A proline in a surface loop, with a leucine and an isoleucine close on either side, marks the middle of this site on head decoration protein D of bacteriophage lambda. The binder is a 64-residue minibinder that approaches it with a sheet of strands. All structures and binding outcomes described here are computed predictions, not measurements.

Target sequence: MAAMSDYLENALLNATLRGQAWVAPATVYLALYTADPTDAKTGTEVSGGAYVRQTITFNAPANGVAVSSADVLFPIASASWGTVTHIGILDAATEGNLLYHGALTNTKTIASADQLKIAAGDVSITLA

Starting binder sequence: DRPIIYIMLAKFKDHYRLQLIEEVKKEGELLEDVTFKTLDDAKERAMELAMEYPDAEIYEGTYN

Backbone model:
């Protein structure tokens, strides 16, 4: 289950109710987190160990659901990334705005030399 | 702080992906992300990058 960020919720309400255009990002990025970004006063996005966000693409939505259209491959971890519990979708490769976030069905511990692939269809965003 | 440069070669069944990553203070940036149909082309680009960044850490992995 995914949740919209405060940023996106406000952007959409402004666009749909207040006549404020929202400019869609050309590219969105999948980010890995060791704690829920919404609750993340103590949690952080993965950092170091050659970690970088990766671009992610989606099929056209149907019935309020969009699913990832291709595999997302992260670099080989040059040092431990820790236990990934959540993902985020952001509008920039670095910094930027969080758009969506959600818990992984199964957490993943990424040790040095591990390779993480998120298969096509494994990221699903539902608005209902 | 000094940047760490990574050159990452990901081998797939029918293509090869090369990523160049710069990391400063544990913040990574993807500088190059290209795909090649042949290993020879990917290795040629990796060698060019290794000459440009002689202290780069080079990683290679095969994906299913």
């Amino acid at each position: 289950m995914a949740a919209m960020s405060d940023y996106l919720e406000n952007a959409l309400l402004n666009a749909t109710l207040r006549g404020q255009a929202w400019v869609a990002p050309a590219t969105v990025y999948l980010a890995l987190y060791t704690a829920d970004p919404t609750d993340a006063k103590t949690g952080t996005e993965v950092s170091g160990g050659a970690y970088v966000r990766q671009t992610i693409t989606f099929n056209a939505p149907a019935n309020g659901v969009a699913v990832s259209s291709a595999d997302v491959l992260f670099p080989i971890a040059s040092a431990s990334w820790g236990t990934v519990t959540h993902i985020g979708i952001l509008d920039a490769a670095t910094e930027g705005n969080l758009l969506y976030h959600g818990a992984l069905t199964n957490t993943k511990t990424i040790a040095s030399a591990d390779q993480l692939k998120i298969a096509a269809g494994d990221v699903s965003i539902t608005l209902a | 702080d000094r940047p760490i440069i990574y050159i990452m070669l990901a081998k797939f069944k029918d293509h090869y992906r090369l990523q160049l990553i710069e990391e400063v203070k544990k913040e990574g940036e993807l500088l190059e992300d290209v795909t090649f149909k042949t290993l020879d082309d990917a290795k040629e680009r990796a060698m060019e990058l290794a000459m440009e960044y002689p202290d780069a850490e080079i990683y290679e992995g095969t994906y299913n």

In the starting model, the binder's strands lie across target Leu73, Pro75 and Ile76. One edge of the binder meets the target loop from Ser47 to Val52, while its C-terminal end reaches target Gln115 and Lys117. Mutations are always in the binder, and each round is made from the best design so far and compared with it.

Round 1 changes His15 to Tyr, Gln19 to Met and Gly61 to Arg. His15 has no stable contact with the target, Gln19 hydrogen bonds to target Gln54, and Gly61 only grazes target Ile76 and Gln115. The design ranks better, and all three mutations are carried forward. Met19 packs against target Pro75, and Arg61 lies on target Ile76 and hydrogen bonds to the backbone of Ala113, while Tyr15 stays clear. Added hydrophobic contact may outweigh the hydrogen bonds lost, including those from binder Tyr63 and Asn64, but this round cannot apportion the credit.

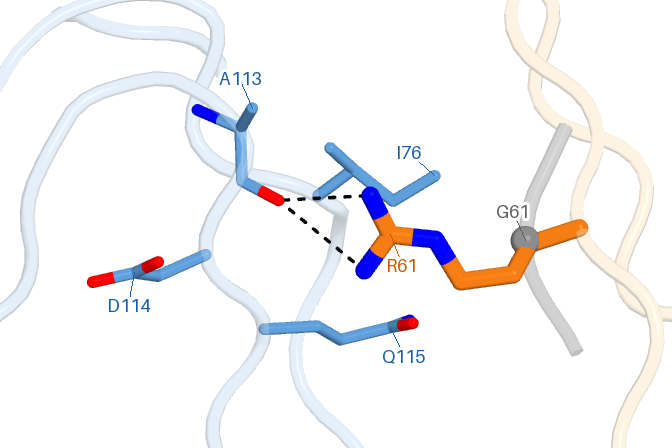
Gly61 to Arg, with the old residue in gray, the new side chain in orange and target Ile76, Ala113, Asp114 and Gln115 in blue. These views use one predicted model apiece and draw its polar contacts as dashes; the text counts only contacts that most of the models share.

Round 2 changes Ala10 to Thr on the first strand, where the alanine hardly reaches target Leu73. The modelled interface improves, and Thr10 is kept. It packs against target Leu73 and Gln115 and hydrogen bonds to the latter. Binder Arg17, Met19 and Arg61 gain packing too, though Arg17 and Tyr63 each give up a hydrogen bond. With both a methyl and a hydroxyl, threonine seems suited to this border between nonpolar and polar surface.

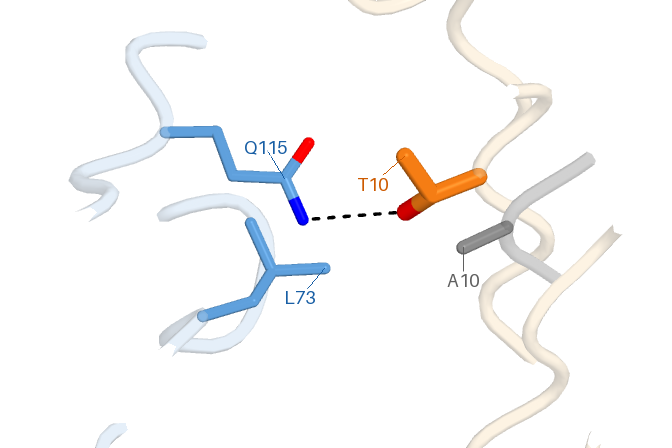
Ala10 to Thr, shown with target Leu73 and Gln115.

Round 3 combines Tyr6 to Gln, Lys26 to Gln and Arg61 to His. Tyr6 rests on target Ala50 and Ser78, hydrogen bonding to the serine. Lys26 lies along target Ser47 and Gly48, with a backbone-to-backbone hydrogen bond to the glycine, and Arg61 touches target Ile76, Ala113 and Gln115. The combination is predicted to be severely damaging and is dropped. The model cannot place this binder with confidence, so there are no new contacts to read and no single mutation to blame.

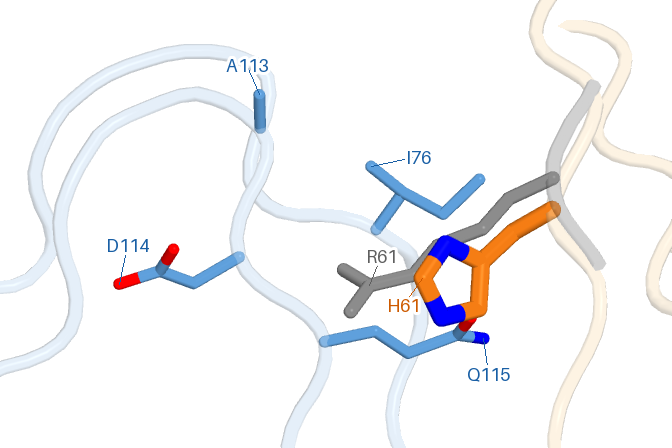
Arg61 to His, shown with target Ile76, Ala113, Asp114 and Gln115.

In round 4, the mutations are Met8 to Gln and Leu30 to Met. Met8 packs against target Pro75 and Ile76, whereas Leu30 only brushes target Val52 and Gln54. The pair is predicted to stabilize the complex, and both join the best design so far. Gln8 preserves the packing and adds a hydrogen bond to the backbone of target Ile76, and Met30 settles against target Val52. Either could contribute, one by satisfying a polar backbone group and the other by extending the nonpolar contact.

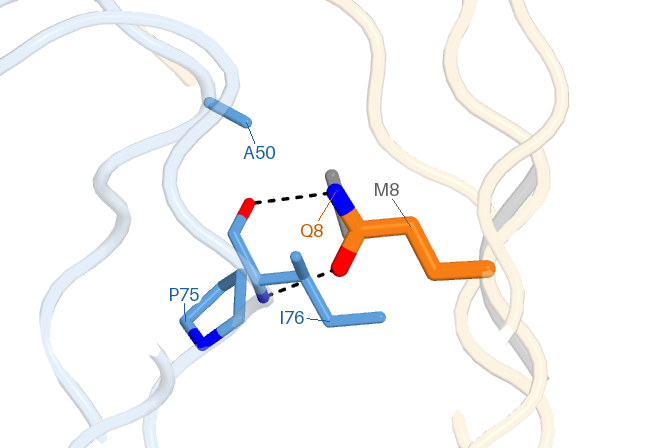
Met8 to Gln, shown with target Ala50, Pro75 and Ile76.

Round 5 changes Ile21 to Leu, Glu23 to Lys and Tyr63 to Arg. Ile21 sits on target Val52 and Pro75, and Tyr63 on target Gln115 and Lys117. Glu23 lies against target Gly48 and hydrogen bonds to the backbone of Gly49 and Ala50. The variant ranks far worse and is discarded. No reliable binding position emerges. Lysine cannot accept hydrogen bonds as glutamate does, and Arg63 could repel target Lys117, but these causes remain conjecture.

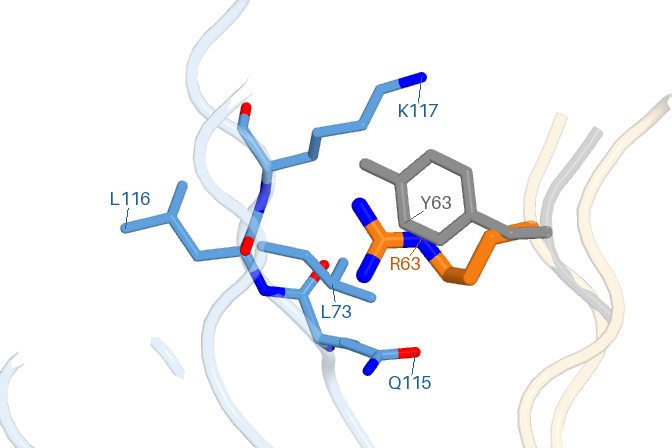
Tyr63 to Arg, with the variant laid onto the earlier design's pose near target Leu73, Gln115, Leu116 and Lys117.

Round 6 tries Leu9 to Trp and Tyr59 to Trp. Leu9 is at the fringe of target Ile76, while Tyr59 covers target Ile76 and Ser78. The changes are predicted to be tolerated but bring no clear gain, so neither is kept. Trp9 remains marginal, and Trp59 retains the tyrosine's packing while extending to target Ala113. Either aromatic ring appears to serve at position 59.

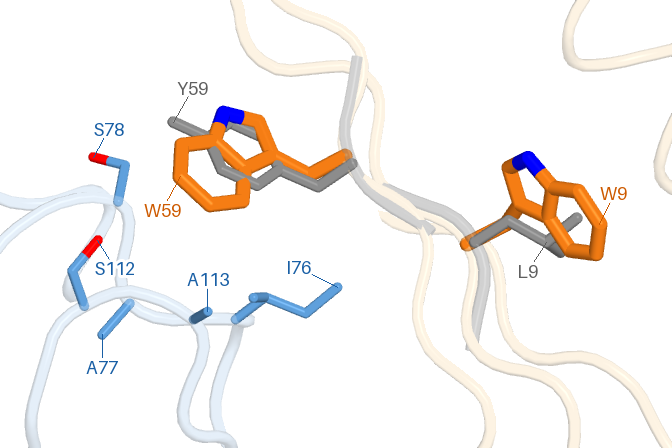
Tyr59 to Trp and Leu9 to Trp, shown with target Ile76, Ser78 and Ala113.

Round 7 changes Gln8 to Ile, replacing the side chain that packs against target Pro75 and Ile76 and hydrogen bonds to the Ile76 backbone. This binder is predicted to bind more weakly, so Gln8 stays. Ile8 touches the same residues but cannot form the hydrogen bond. The result suggests that a polar tip is valuable here even among hydrophobic neighbors.

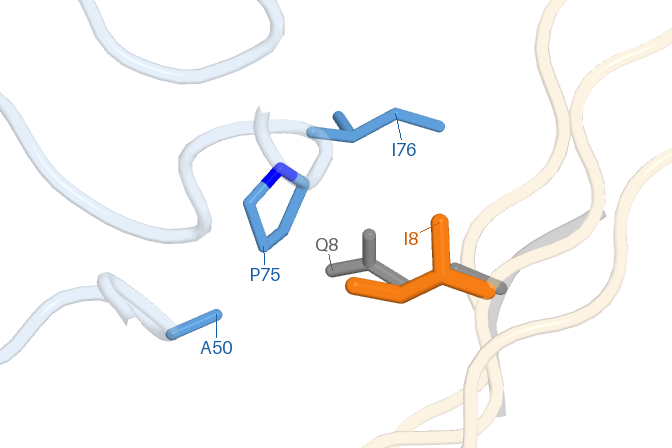
Gln8 to Ile, shown with target Ala50, Pro75 and Ile76.

Round 8 pairs Phe12 to Leu with Arg61 to Leu. Phe12 leans on target Leu73, and Arg61 spans target Ile76 and Gln115 while bonding to the backbone of Ala113. The ranking is essentially unchanged, and the pair is not adopted. Leu12 still meets target Leu73, Leu61 keeps only the Ile76 contact, and binder Arg17 regains a hydrogen bond to the target's Leu73 backbone. Either the polar contacts of Arg61 matter little or the other changes offset their loss.

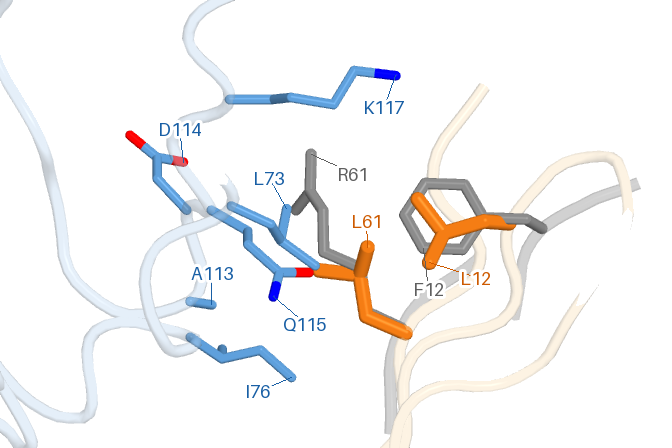
Arg61 to Leu and Phe12 to Leu, shown with target Leu73, Ile76, Ala113 and Gln115.

Round 9 changes Glu23 to Tyr, where the glutamate touches target Gly48 and hydrogen bonds to the backbone of Gly49 and Ala50. The modelled interface deteriorates sharply, and Glu23 is retained. Tyr23 packs against target Gly48, Ala50 and Tyr51 and bonds to the backbone of Gly48 and Tyr51, while binder Lys26 loses its hold on the loop. These new contacts seem a poor substitute for a carboxylate, which is well suited to accepting hydrogen bonds from backbone NH groups.

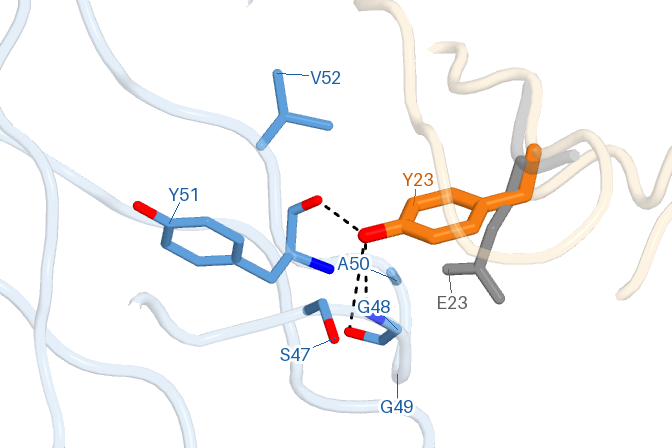
Glu23 to Tyr, shown with the target loop from Ser47 to Val52.

Round 10 takes Met19 to Gln, restoring the starting residue where methionine now covers target Leu73 and Pro75. The design ranks worse, and Met19 remains. Gln19 hydrogen bonds to the backbone of target Leu73 but loses the packing. Covering this nonpolar patch appears to be worth more, which supports a contribution from Met19 in round 1.

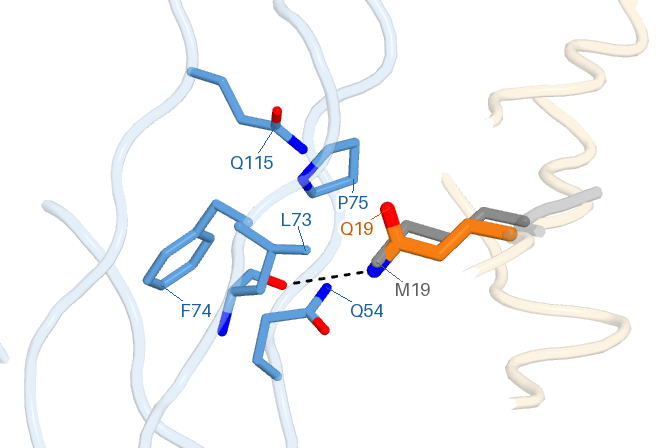
Met19 to Gln, shown with target Gln54, Leu73, Phe74 and Pro75.

Round 11 changes Glu60 to Gln at a position that scarcely touches target Ile76. The effect is predicted to be neutral, and the mutation is not kept. Gln60 is just as peripheral, which probably explains why removing the charge matters so little.

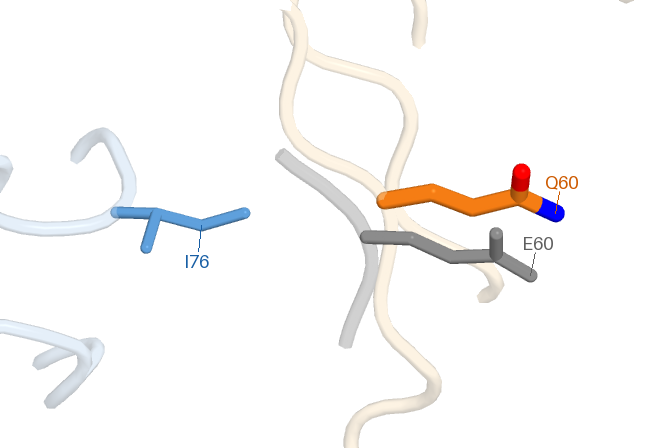
Glu60 to Gln, shown with target Ile76.

Round 12 brings together Thr10 to Leu, Arg17 to Met and Asp33 to Asn. Thr10 packs against target Leu73 and Gln115 and hydrogen bonds to the glutamine, Arg17 also lies on Leu73, and Asp33 grazes target Gln54. The set is predicted to destabilize the complex greatly and is rejected. The binder docks differently, with Leu10 on target Pro75, Met17 on target Ala50 and Asn33 just reaching target Ser78. Swapping polar groups for hydrophobic ones may remove what holds the sheet in register, though no mutation is isolated.

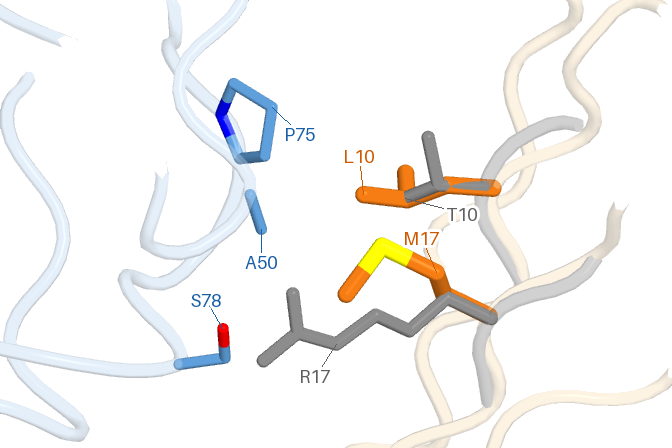
Thr10 to Leu and Arg17 to Met, with the old binder laid onto the new pose near target Ala50, Pro75 and Ser78.

Round 13 tests Gln8 to Leu and Arg61 to Val. Both original residues pack against target Ile76. Gln8 also meets target Pro75 and bonds to the Ile76 backbone, while Arg61 reaches target Gln115 and the Ala113 backbone. The variant is predicted to bind more weakly and is set aside. Both hydrogen bonds disappear, Val61 touches only Ile76, and binder Thr10 slips off target Leu73. Leu8 packs as Ile8 does, so the missing bond at position 8 is a plausible cause, though Val61 may contribute.

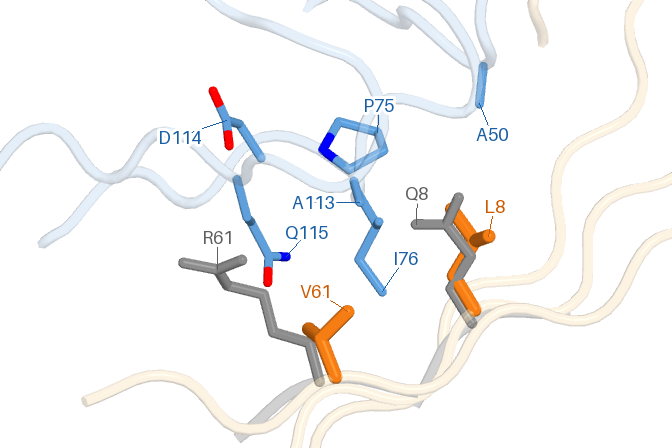
Gln8 to Leu and Arg61 to Val, shown with target Pro75, Ile76, Ala113 and Gln115.

Round 14 changes Arg17 to Glu, reversing the charge of a side chain that rests on target Leu73. The swap is predicted to be tolerated without real benefit, and Arg17 stays. Glu17 packs against the same leucine, suggesting that the contact depends on the side chain's carbon stem more than its charge.

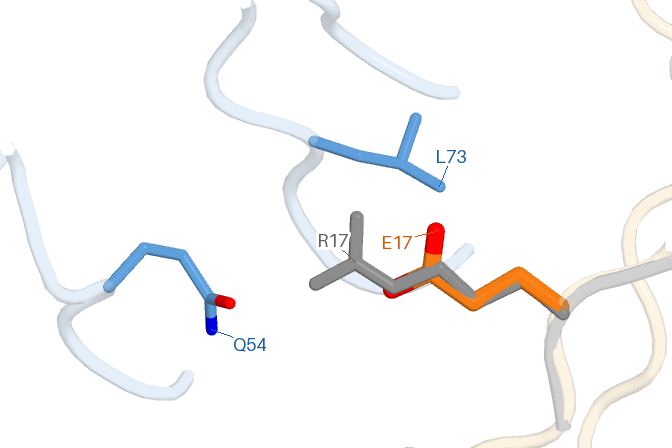
Arg17 to Glu, shown with target Gln54 and Leu73.

Round 15 introduces Glu23 to His, Met30 to Leu and Glu60 to Arg. Glu23 grips the target loop at Gly48, Gly49 and Ala50, Met30 contacts target Val52, and Glu60 skims target Ile76. The design ranks much worse and is not pursued. His23 packs against target Gly48, Ala50 and Tyr51 but bonds only to the Tyr51 backbone. Leu30 still touches Val52, Arg60 makes no lasting contact, and binder Thr10 leaves target Leu73. Given round 9, losing the glutamate is the likeliest cause.

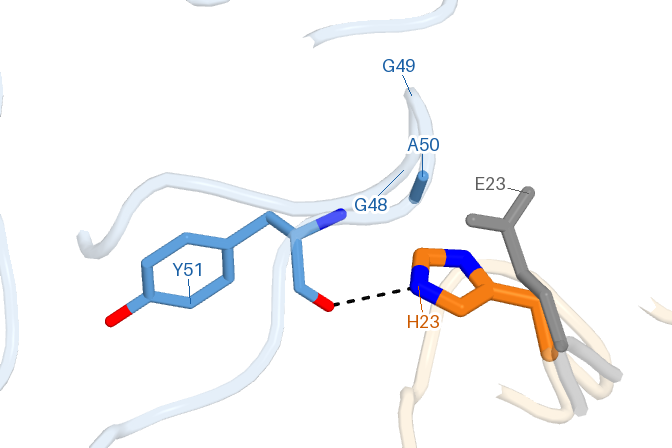
Glu23 to His, shown with target Gly48, Gly49, Ala50 and Tyr51.

Round 16 combines Glu23 to Tyr with Tyr59 to Asn, replacing the glutamate bonded to target Gly49 and Ala50 and the ring lying over target Ile76 and Ser78. The modelled interface deteriorates, and both mutations are dropped. Tyr23 repeats its round 9 contacts, binder Lys26 again lets go of the loop, and Asn59 hardly reaches target Ile76. The contacts do not explain why the decline is smaller than with Tyr23 alone.

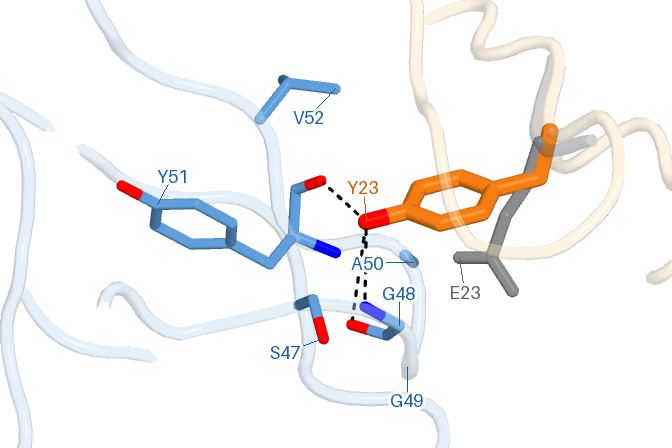
Glu23 to Tyr, shown with target residues Ser47 through Val52.

Round 17 changes Glu23 to Leu, again at the residue that lies against target Gly48 and bonds to the backbone of Gly49 and Ala50. The mutation is predicted to be highly damaging and is rejected. Leu23 still packs against Gly48, and binder Lys26 keeps its contacts, but the hydrogen bonds from position 23 are gone. This points to the glutamate's backbone bonds as the feature that every replacement fails to reproduce.

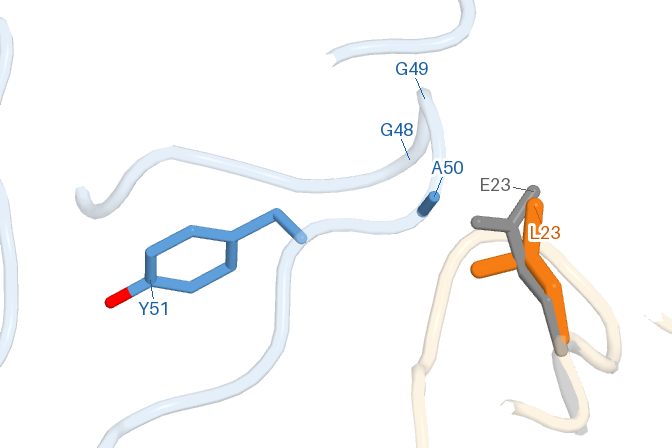
Glu23 to Leu, shown with target Gly48, Gly49, Ala50 and Tyr51.

Round 18 tries Met19 to Leu, where methionine bridges target Leu73 and Pro75. Binding is predicted to be weaker, so Met19 is retained. Leu19 touches only Pro75, and binder Arg17 picks up a hydrogen bond to the target's Leu73 backbone. Hydrophobicity alone seems insufficient, with the longer, more flexible methionine better able to cover both residues.

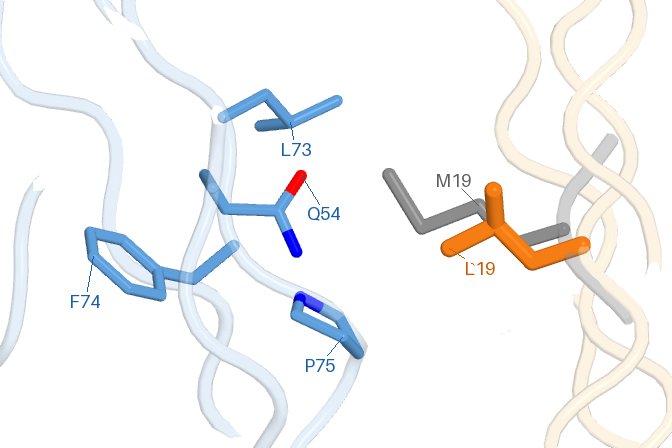
Met19 to Leu, shown with target Gln54, Leu73, Phe74 and Pro75.

Round 19 pairs Met19 to Gln with Ala46 to Met. Met19 lies across target Leu73 and Pro75, while Ala46, in the binder's helix, has no persistent target contact. The variant ranks far worse and is discarded. Gln19 only grazes target Gln54 and Pro75, binder Thr10 loses its packing on target Gln115, and binder Arg17 trades packing on target Leu73 for a bond to its backbone. Met46 stays away from the target. It might disturb the binder's own fold, but the contacts leave unclear why the drop exceeds that of round 10.

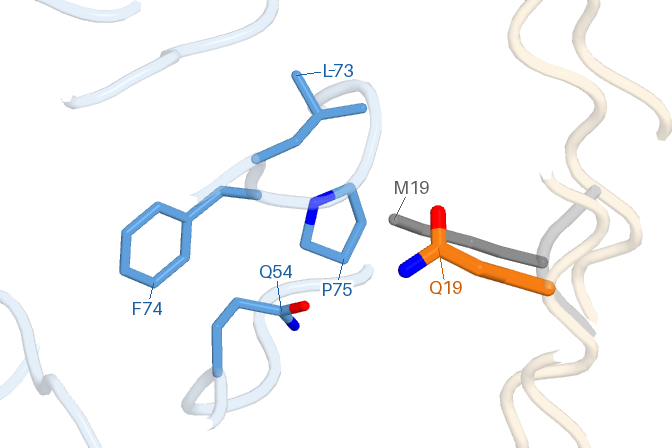
Met19 to Gln, shown with target Gln54, Leu73, Phe74 and Pro75.

The best design overall is the one from round 4, which ranks far better than the start and has a confidently predicted interface. It carries Met8 to Gln, Ala10 to Thr, His15 to Tyr, Gln19 to Met, Leu30 to Met and Gly61 to Arg.

Final binder sequence: DRPIIYIQLTKFKDYYRLMLIEEVKKEGEMLEDVTFKTLDDAKERAMELAMEYPDAEIYERTYN

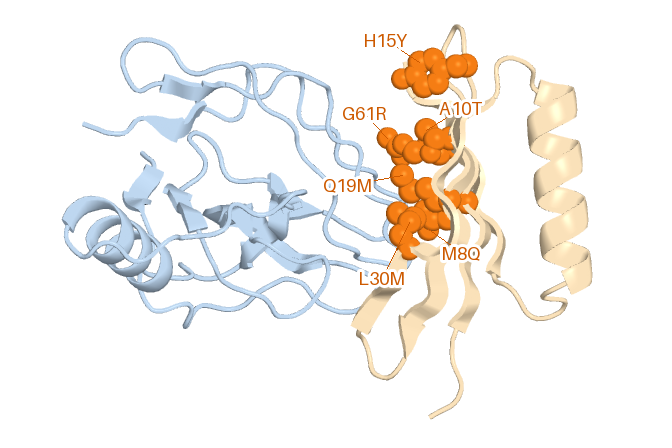
The whole final complex, with the target in pale blue, the binder in pale orange and the side chains that differ from the start as orange spheres.

The predictions favor a binder that covers target Leu73, Pro75 and Ile76 while hydrogen bonding to the exposed backbone nearby. The clearest preferences are a glutamate at binder position 23 for the backbone of target Gly49 and Ala50, a glutamine at 8 for the Ile76 backbone, a long, flexible hydrophobic side chain at 19 across Leu73 and Pro75, and a threonine at 10 between Leu73 and Gln115. Binder Tyr6, Ile21, Lys26, Met30 and Tyr63 complete the modelled interface, though none is tested alone. There appears to be more freedom at 12, 17, 59 and 61, where the tolerated replacements all preserve packing on target Leu73 or Ile76, and at peripheral positions 9 and 60. The predictions argue against replacing Glu23, even with a ring that touches more of the loop, against purely hydrophobic residues at 8, and against polar or shorter side chains at 19.